# Shaping a minibinder against a bacterial four-helix bundle protein

The target, a bacterial four-helix bundle protein: MKIDSFTDIEAWKQARLFVVNVYNIFSQGNSQKDFGFRDQIQRASVSIMSNIAEGFDSGSKKSFIQFLTYSYRSASEVESLLFVALDINYLDANQHNELMSQLNSIKKLIGGFIRYLKNTQHPN

The starting design, a minibinder of 63 residues: QRYFDDETYRALMVLYLMARAIEEGPENVDPRELVYEVLDERGEELSEEEIDEFVDVLEDFLR

The predicted pose of the binder on its target:
């Protein structure tokens, strides 16, 4: 058992896989040359990942909660962009379902973890 | 290699347990069974009190 850095954080690991999936899917098909859309969704996706890492390295539970909240908000931005991608045929239904499933799992994990950290910060 | 205190260890374990519960399907998970399974995978032994604490956190998360 080794816990050396933010790379051991399960939420970060799942966000990392999601980021790769976002880059791969939108580099192909109808979105391939829409560099503006790709830039927007890629930045938001990477922010999910980077905010978890910054929160872990921030040195306090309060700061970690704050960065995890930023990460959750970035996940919500990506969620909105995935609906746009579906509506303008950058994703088919299977691709949209795959990305939404990954993203919803990440959001549930981050949300549950924020709740856990808040409860250990203010025990009653 | 390890420089995390017990609080950090517990938080990371909680996060891993939550992720496993989501992956297996929240409705299909027995929280206590999952905790024992994860501890066995990691080769770790904890007191029943520590195990009960993880179970309680998982039950709240799954509710």
């Amino acid at each position: 058992m080794k816990i050396d850095s933010f790379t051991d954080i399960e939420a970060w690991k799942q966000a990392r896989l999601f980021v790769v999936n976002v880059y791969n899917i939108f580099s192909q098909g109808n979105s391939q040359k829409d560099f503006g859309f790709r830039d927007q969704i890629q930045r938001a996706s990477v922010s999910i990942m980077s905010n978890i890492a910054e929160g872990f390295d921030s040195g306090s539970k309060k700061s970690f909660i704050q960065f995890l909240t930023y990460s959750y908000r970035s996940a919500s931005e990506v969620e909105s962009l995935l609906f746009v991608a579906l509506d303008i045929n950058y994703l088919d239904a299977n691709q949209h379902n795959e990305l939404m499933s990954q993203l919803n799992s990440i959001k549930k994990l981050i949300g549950g973890f924020i709740r856990y950290l808040k409860n250990t910060q203010h025990p009653n | 290699q390890r420089y995390f205190d017990d609080e950090t260890y517990r938080a990371l374990m909680v996060l891993y347990l939550m992720a496993r519960a989501i992956e297996e399907g929240p409705e299909n998970v027995d929280p206590r069974e999952l905790v024992y399974e994860v501890l066995d995978e990691r080769g770790e032994e904890l007191s029943e009190e520590e195990i009960d604490e993880f179970v309680d956190v998982l039950e709240d998360f799954l509710r």

The site is mostly helical, with a hydrophobic patch formed by target I9, F56, L109, F113 and Y116. The binder lays helix 1 across it, while helix 3 adds contacts through V57 and F61. Salt bridges join binder E7 to target K61 and binder D60 to target R115.

All structures and effects on binding here are computed, not measured. Each trial alters the best design so far, called the incumbent. Residues belong to the binder unless marked as the target's.

## Trial 1

The changes are A11->Q, Y16->N and A19->S, all in helix 1. A11 rests on target F113, Y16 grazes target E10, and A19 meets target E10 and L109. This variant is predicted to be a stronger binder and becomes the incumbent.

Q11 additionally reaches target L117, and S19 hydrogen-bonds to target Q14. Longer reach and a new polar pairing may both contribute.

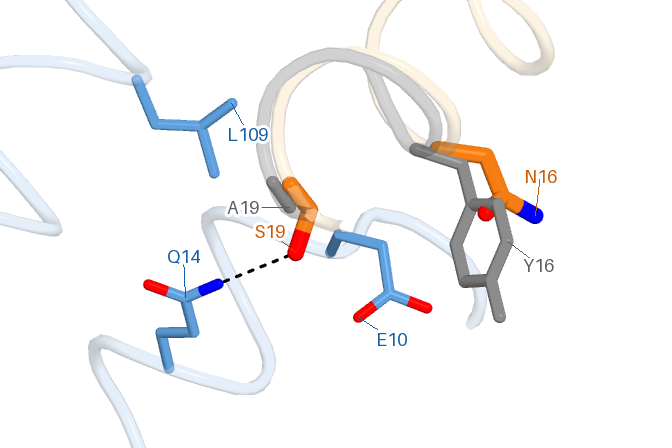
A19->S and Y16->N, with old side chains gray, new ones orange, and target E10, Q14 and L109 blue. Each close-up shows one of several predicted models, with close polar atoms joined by dashes; only those that persist from model to model count as bonds in the text.

## Trial 2

Let's talk about Q11->M and L58->V. Q11 lies against target F113 and L117, while L58 in helix 3 has no lasting contact. The pair hurts predicted binding.

M11 trades target L117 for target F64, and V58 stays off the interface. The cost could be the lost amide or altered packing within the binder.

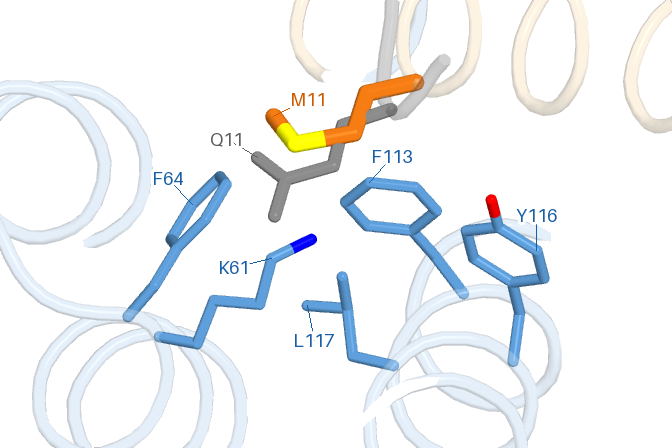
Q11->M beside target F64, F113 and L117.

## Trial 3

L15->F alters a residue touching target L109 and F113, and R42->Y alters one in helix 2 with no steady partner. Following these changes, the modelled complex is more stable, and both are kept.

F15 extends to target I9, A11 and L68. Y42 settles against target M1, K2 and I3, and Y9 gains a hydrogen bond to the backbone of target I3. One new ring plausibly fills the hydrophobic patch while the other secures the target's N-terminus.

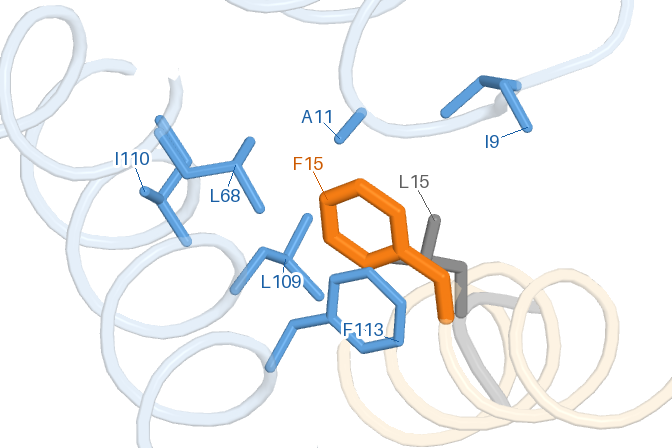
L15->F among target I9, A11, L68, L109 and F113.

## Trial 4

This trial combines F4->L, Q11->M, F15->L and M18->F. Loop residue F4 touches target D4 and F56, Q11 now hydrogen-bonds to target T120, F15 occupies the patch, and M18 covers target G112 and F113. The variant is computed to be a far weaker binder than the incumbent.

L4 disengages, M11 lacks the hydrogen bond, L15 keeps only target I9 and F113, and F18 meets target G112 and Y116. An underfilled patch is one possible cause among several.

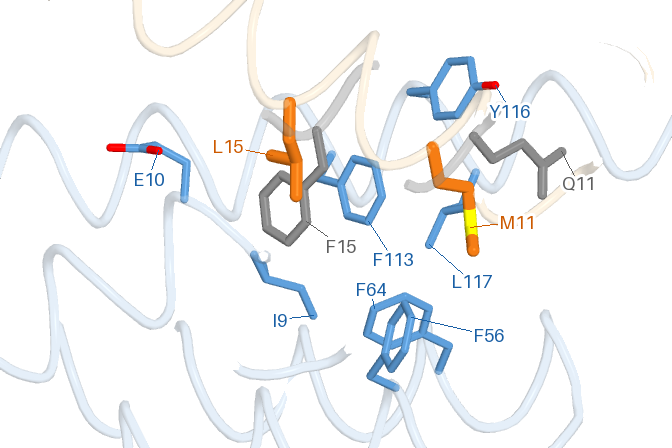
F15->L and Q11->M near target I9, F64, F113 and L117.

## Trial 5

Consider Q11->L with Y42->K. Q11 contacts target Y116, L117 and T120, and Y42 lies along the target's N-terminus. Together they hurt predicted binding badly.

The binder shifts, K42 finds no partner, and Y9 releases target I3. L11 keeps the packing but cannot hydrogen-bond to target T120. Losing the hold on the N-terminus probably contributes.

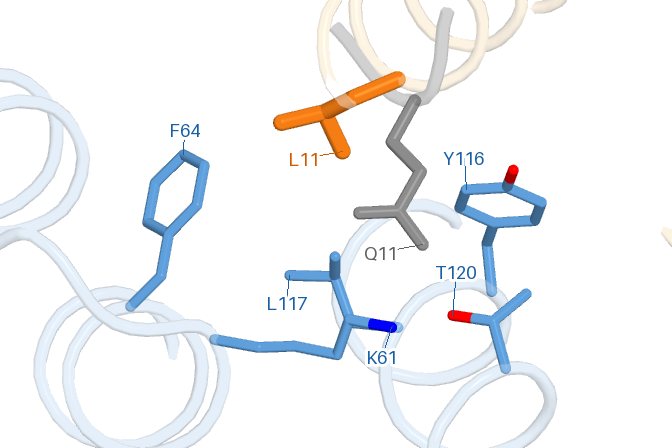
Q11->L beside target Y116, L117 and T120.

## Trial 6

The changes are F4->Y, M18->N, E41->M and Y42->E. F4 touches target D4 and F56, M18 covers target G112 and F113, and E41, next to Y42, pairs its backbone with that of target M1. Afterward, the predicted complex is much less stable.

Y4 gains hydrogen bonds to the backbone of target G55, F56 and G59, but N18 and M41 hardly reach the target, and E42 retains only target K2. The new bonds apparently cannot repay the lost packing.

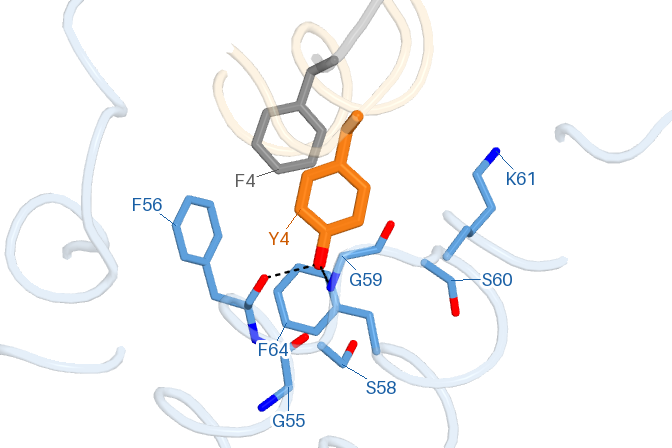
F4->Y near target G55, F56 and G59, with the old binder laid onto the new pose.

## Trial 7

S19->R replaces a small residue against target E10 and L109, and Y42->M replaces the ring on the target's N-terminus. This variant is expected to be a far weaker binder.

No reliable bound arrangement emerges, so contacts cannot explain the result. Arginine may be too bulky here, despite the opposite charge on target E10.

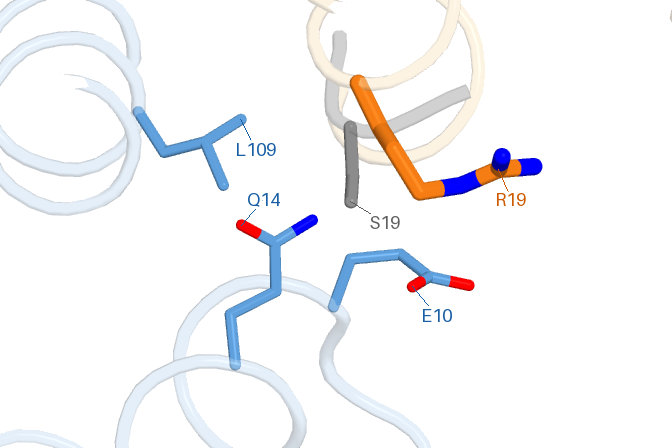
S19->R beside target E10, Q14 and L109.

## Trial 8

Let's talk about Q11->Y and L58->V. Q11 meets target Y116, L117 and T120, while L58 is off the interface. The changes hurt modelled binding.

Y11 adds target F64 and F113, but the binder moves, parting F4 from target F56 and Y9 from target I3. Accommodating the ring may cost contacts elsewhere, though V58 could share the blame.

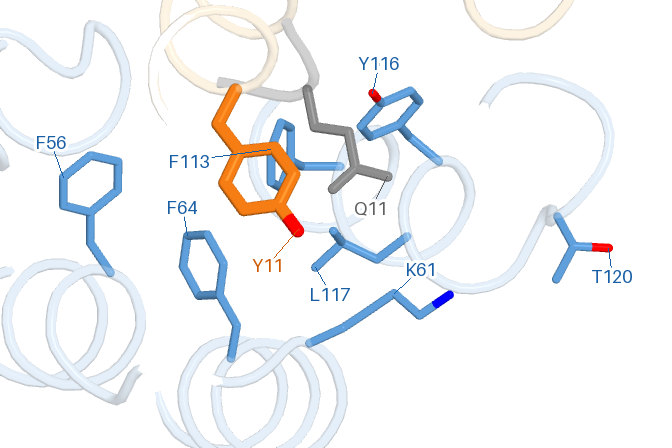
Q11->Y among target F64, F113, Y116 and L117.

## Trial 9

Here the changes are R2->I, Y9->N, E41->D and E53->R. Y9 and E41 hydrogen-bond to the backbone of target I3 and M1 respectively, while R2 and E53 lack steady contacts. Following the changes, the computed complex is far less stable.

Both bonds vanish, N9 touches target M1 instead, and Y42 loses target K2 and I3. This suggests that positions 9, 41 and 42 hold the N-terminus together.

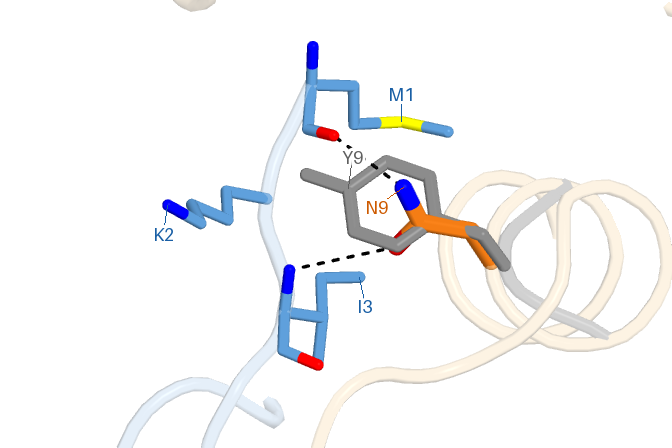
Y9->N beside target M1, K2 and I3.

## Trial 10

Q11->F and V14->K alter two helix 1 residues that lean on target Y116. Compared with the incumbent, the variant is a much weaker predicted binder.

Its placement on the target is uncertain. A rigid ring at 11 might crowd the interface, and lysine at 14 would bring a charge into a nonpolar contact.

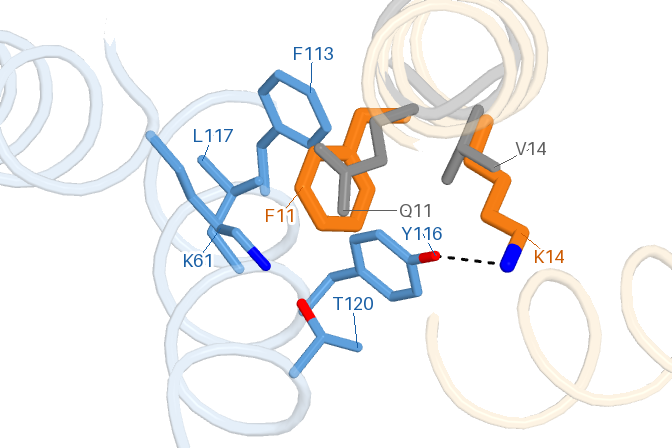
Q11->F and V14->K near target F113, Y116 and L117.

## Trial 11

Now take R2->L and S19->Y. R2 has no regular partner, and S19 sits against target E10 and L109. The pair severely hurts predicted binding.

There is no dependable structure to inspect. Like arginine, tyrosine is far larger than serine, which suggests that space at 19 is limited.

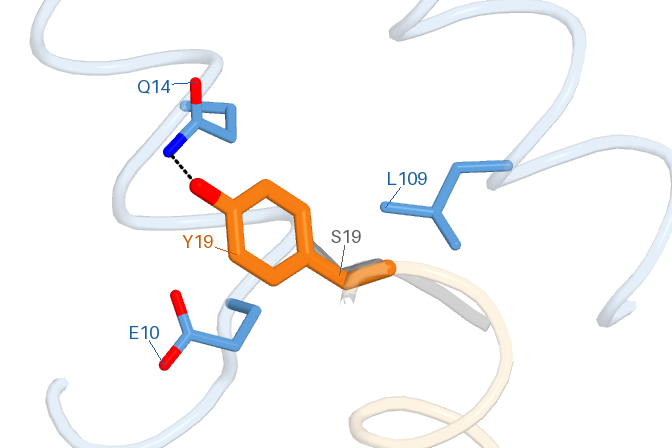
S19->Y beside target E10, Q14 and L109.

## Trial 12

Y9->L and Y42->R replace rings touching target I3, while F15->L and M18->E replace residues touching target F113. With these changes, the modelled complex is far less stable.

The binder cannot be placed with confidence. Removing three rings while putting a carboxylate by the hydrophobic patch probably undermines both contact regions.

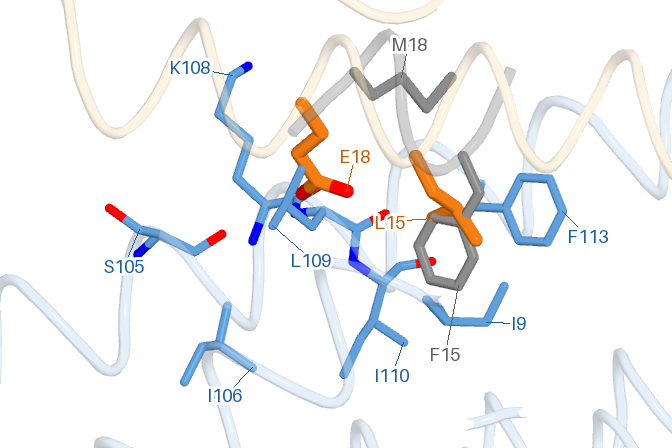
F15->L and M18->E near target I9, L109 and F113, with the variant laid onto the earlier design's pose.

## Trial 13

The changes are I22->K and E53->D. I22, late in helix 1, lies against target K108 and L109, and E53 has no lasting contact. The variant is predicted to bind far more weakly.

No trustworthy complex results. Lysine might be repelled by target K108 and would be a poor partner for target L109.

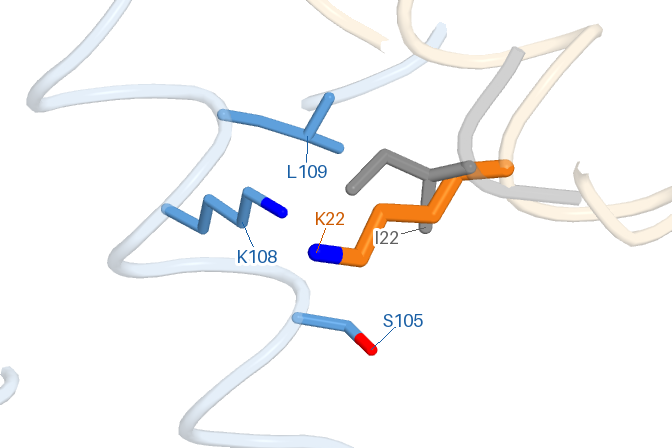
I22->K beside target S105, K108 and L109.

## Trial 14

Let's talk about Q11->K, M18->F and Y42->K. Q11 reaches target T120, M18 covers target G112 and F113, and Y42 holds the N-terminus. The combination greatly hurts computed binding.

The binding geometry is unresolved. Two lysines in packed positions could be costly, since charged groups resist giving up their surrounding water.

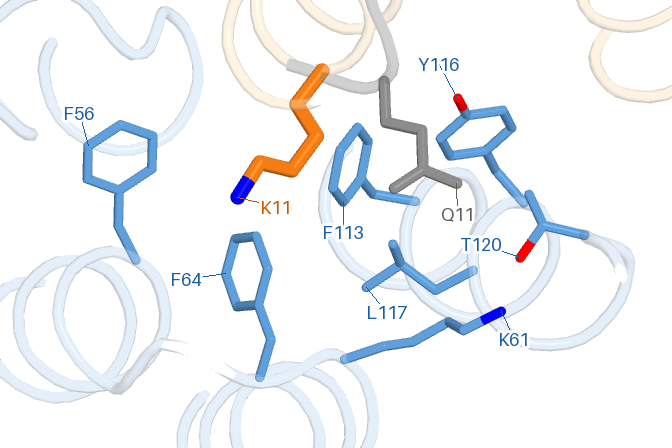
Q11->K among target K61, F113, L117 and T120.

## Trial 15

This trial combines Y3->S, F4->L, M18->F and V57->A. Y3 has no steady contact, F4 touches target D4 and F56, M18 covers target G112 and F113, and V57 meets target Y116. Following the changes, the predicted complex is more stable, and the variant becomes the incumbent.

F18 spans target G112, F113 and Y116, L4 meets target I3 and F56, and A57 keeps target Y116. Glycine's missing side chain plausibly leaves room for the ring, although F4->L and M18->F also appeared in weaker variants, so context seems to matter. Q11 loses its bond to target T120, which therefore looks dispensable.

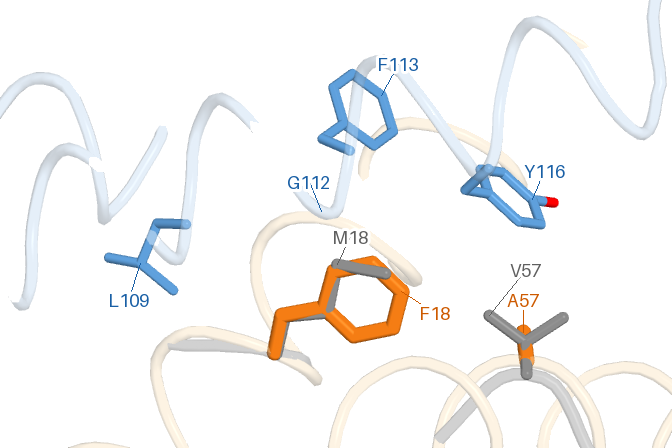
M18->F and V57->A near target G112, F113 and Y116.

## Trial 16

The changes are F15->S, F18->V, I22->E and E41->Q. The first three positions line helix 1 opposite target residues including L109 and F113, and E41 pairs with target M1. This variant is a far weaker binder in the prediction.

It finds no convincing placement, probably because shrinking these side chains or making them polar strips away the main hydrophobic face.

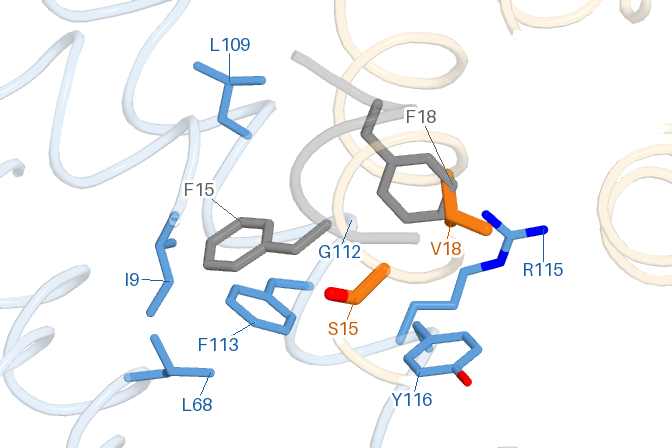
F15->S and F18->V near target L109, G112, F113 and Y116.

## Trial 17

Consider V14->I, Y42->W and F61->Y. V14 touches target Y116, Y42 spans target M1 to I3, and F61 meets target K108, L109 and G112. The changes hurt predicted binding.

I14 keeps its partner, and Y61 hydrogen-bonds to the backbone of target K108 but leaves target L109. W42 takes over E41's backbone bond to target M1 while losing target K2 and I3. The larger rings seem to fit less well.

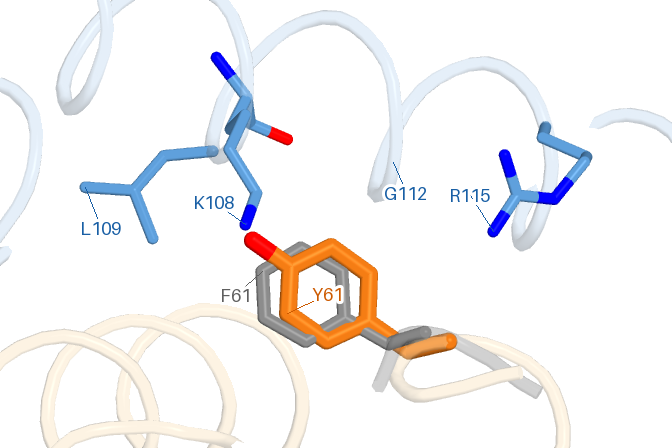
F61->Y beside target K108, L109 and G112.

## Trial 18

Here F15->W, F18->I, P26->D and E41->F come together. F15 and F18 share target F113, loop residue P26 is off the interface, and E41 pairs with target M1. Afterward, the modelled complex is much less stable.

The binder shifts, with W15 leaving target I9 and A11 for target G112 and Y116, while I18 and F41 lose contact. Tryptophan may be too large for phenylalanine's place.

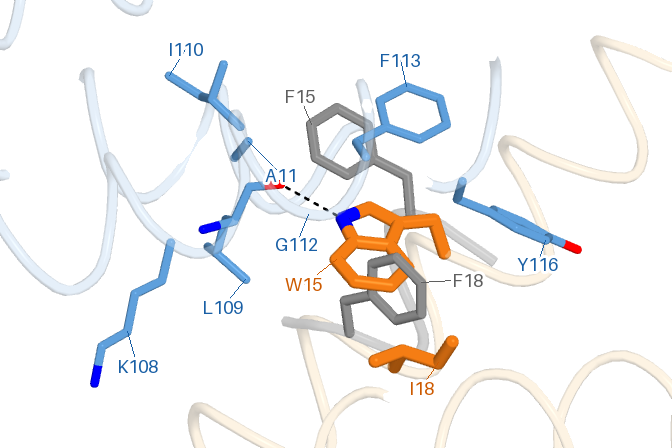
F15->W and F18->I near target L109, G112, F113 and Y116.

## Trial 19

The changes are F15->L and N16->Y. F15 contacts target I9, A11, L109 and F113, and N16 hydrogen-bonds to the backbone of target D8 and E10. The variant is expected to bind far more weakly than the incumbent.

L15 no longer reaches target I9 or A11, and Y16 only brushes target M1 and E10. Reduced packing and lost hydrogen bonds probably both count.

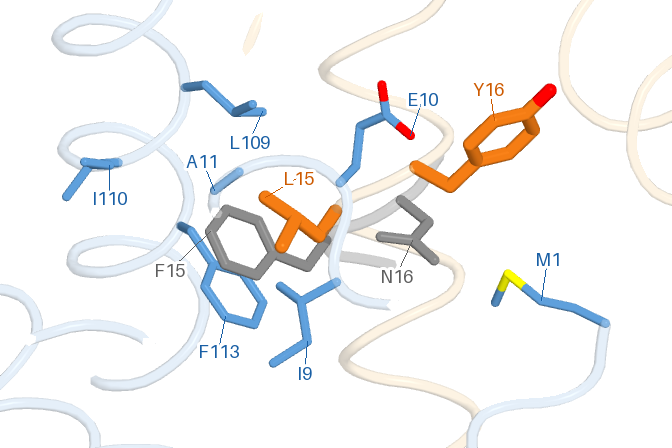
F15->L and N16->Y near target I9, E10, A11 and F113.

## The resulting design

The best design comes from trial 15 and is predicted to bind far better than the start. It carries Y3->S, F4->L, A11->Q, L15->F, Y16->N, M18->F, A19->S, R42->Y and V57->A.

Its sequence: QRSLDDETYRQLMVFNLFSRAIEEGPENVDPRELVYEVLDEYGEELSEEEIDEFVDALEDFLR

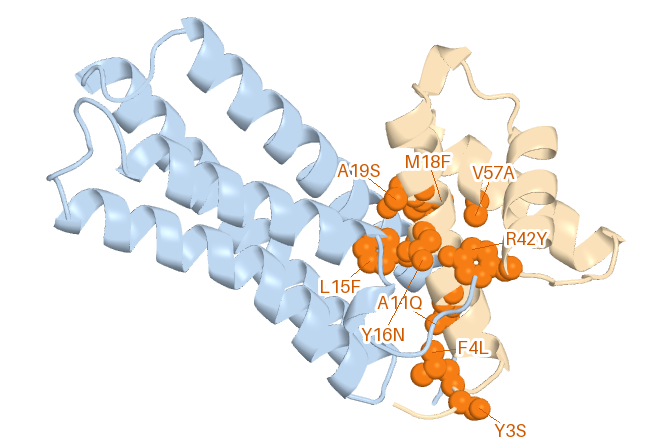
The whole final complex, with the target pale blue, the binder pale orange, and side chains that differ from the start as orange spheres.

## What this target wants

Because changes always came in groups, preferences at single positions are inferences. The predictions favor a hydrophobic face on helix 1: phenylalanine at 15 against target I9, A11, L109 and F113, another at 18 over target G112, and aliphatic L12, V14 and I22 around them. L4, A57 and F61 extend this packing.

Alongside that face, they favor neutral polar residues: glutamine at 11, asparagine at 16 to bond with the target's backbone, and a small serine at 19. Tyrosines at 9 and 42, with the backbone of E41, hold the target's N-terminus, while E7 and D60 keep their salt bridges to target K61 and R115.

The predictions disfavor smaller or larger residues at 15, bulk at 19, hydrophobic residues or lysine in place of Q11, charges at 14, 18 or 22, and replacing either of those tyrosines. Added contacts at one position tend not to pay when the hydrophobic face or the hold on the N-terminus is disturbed.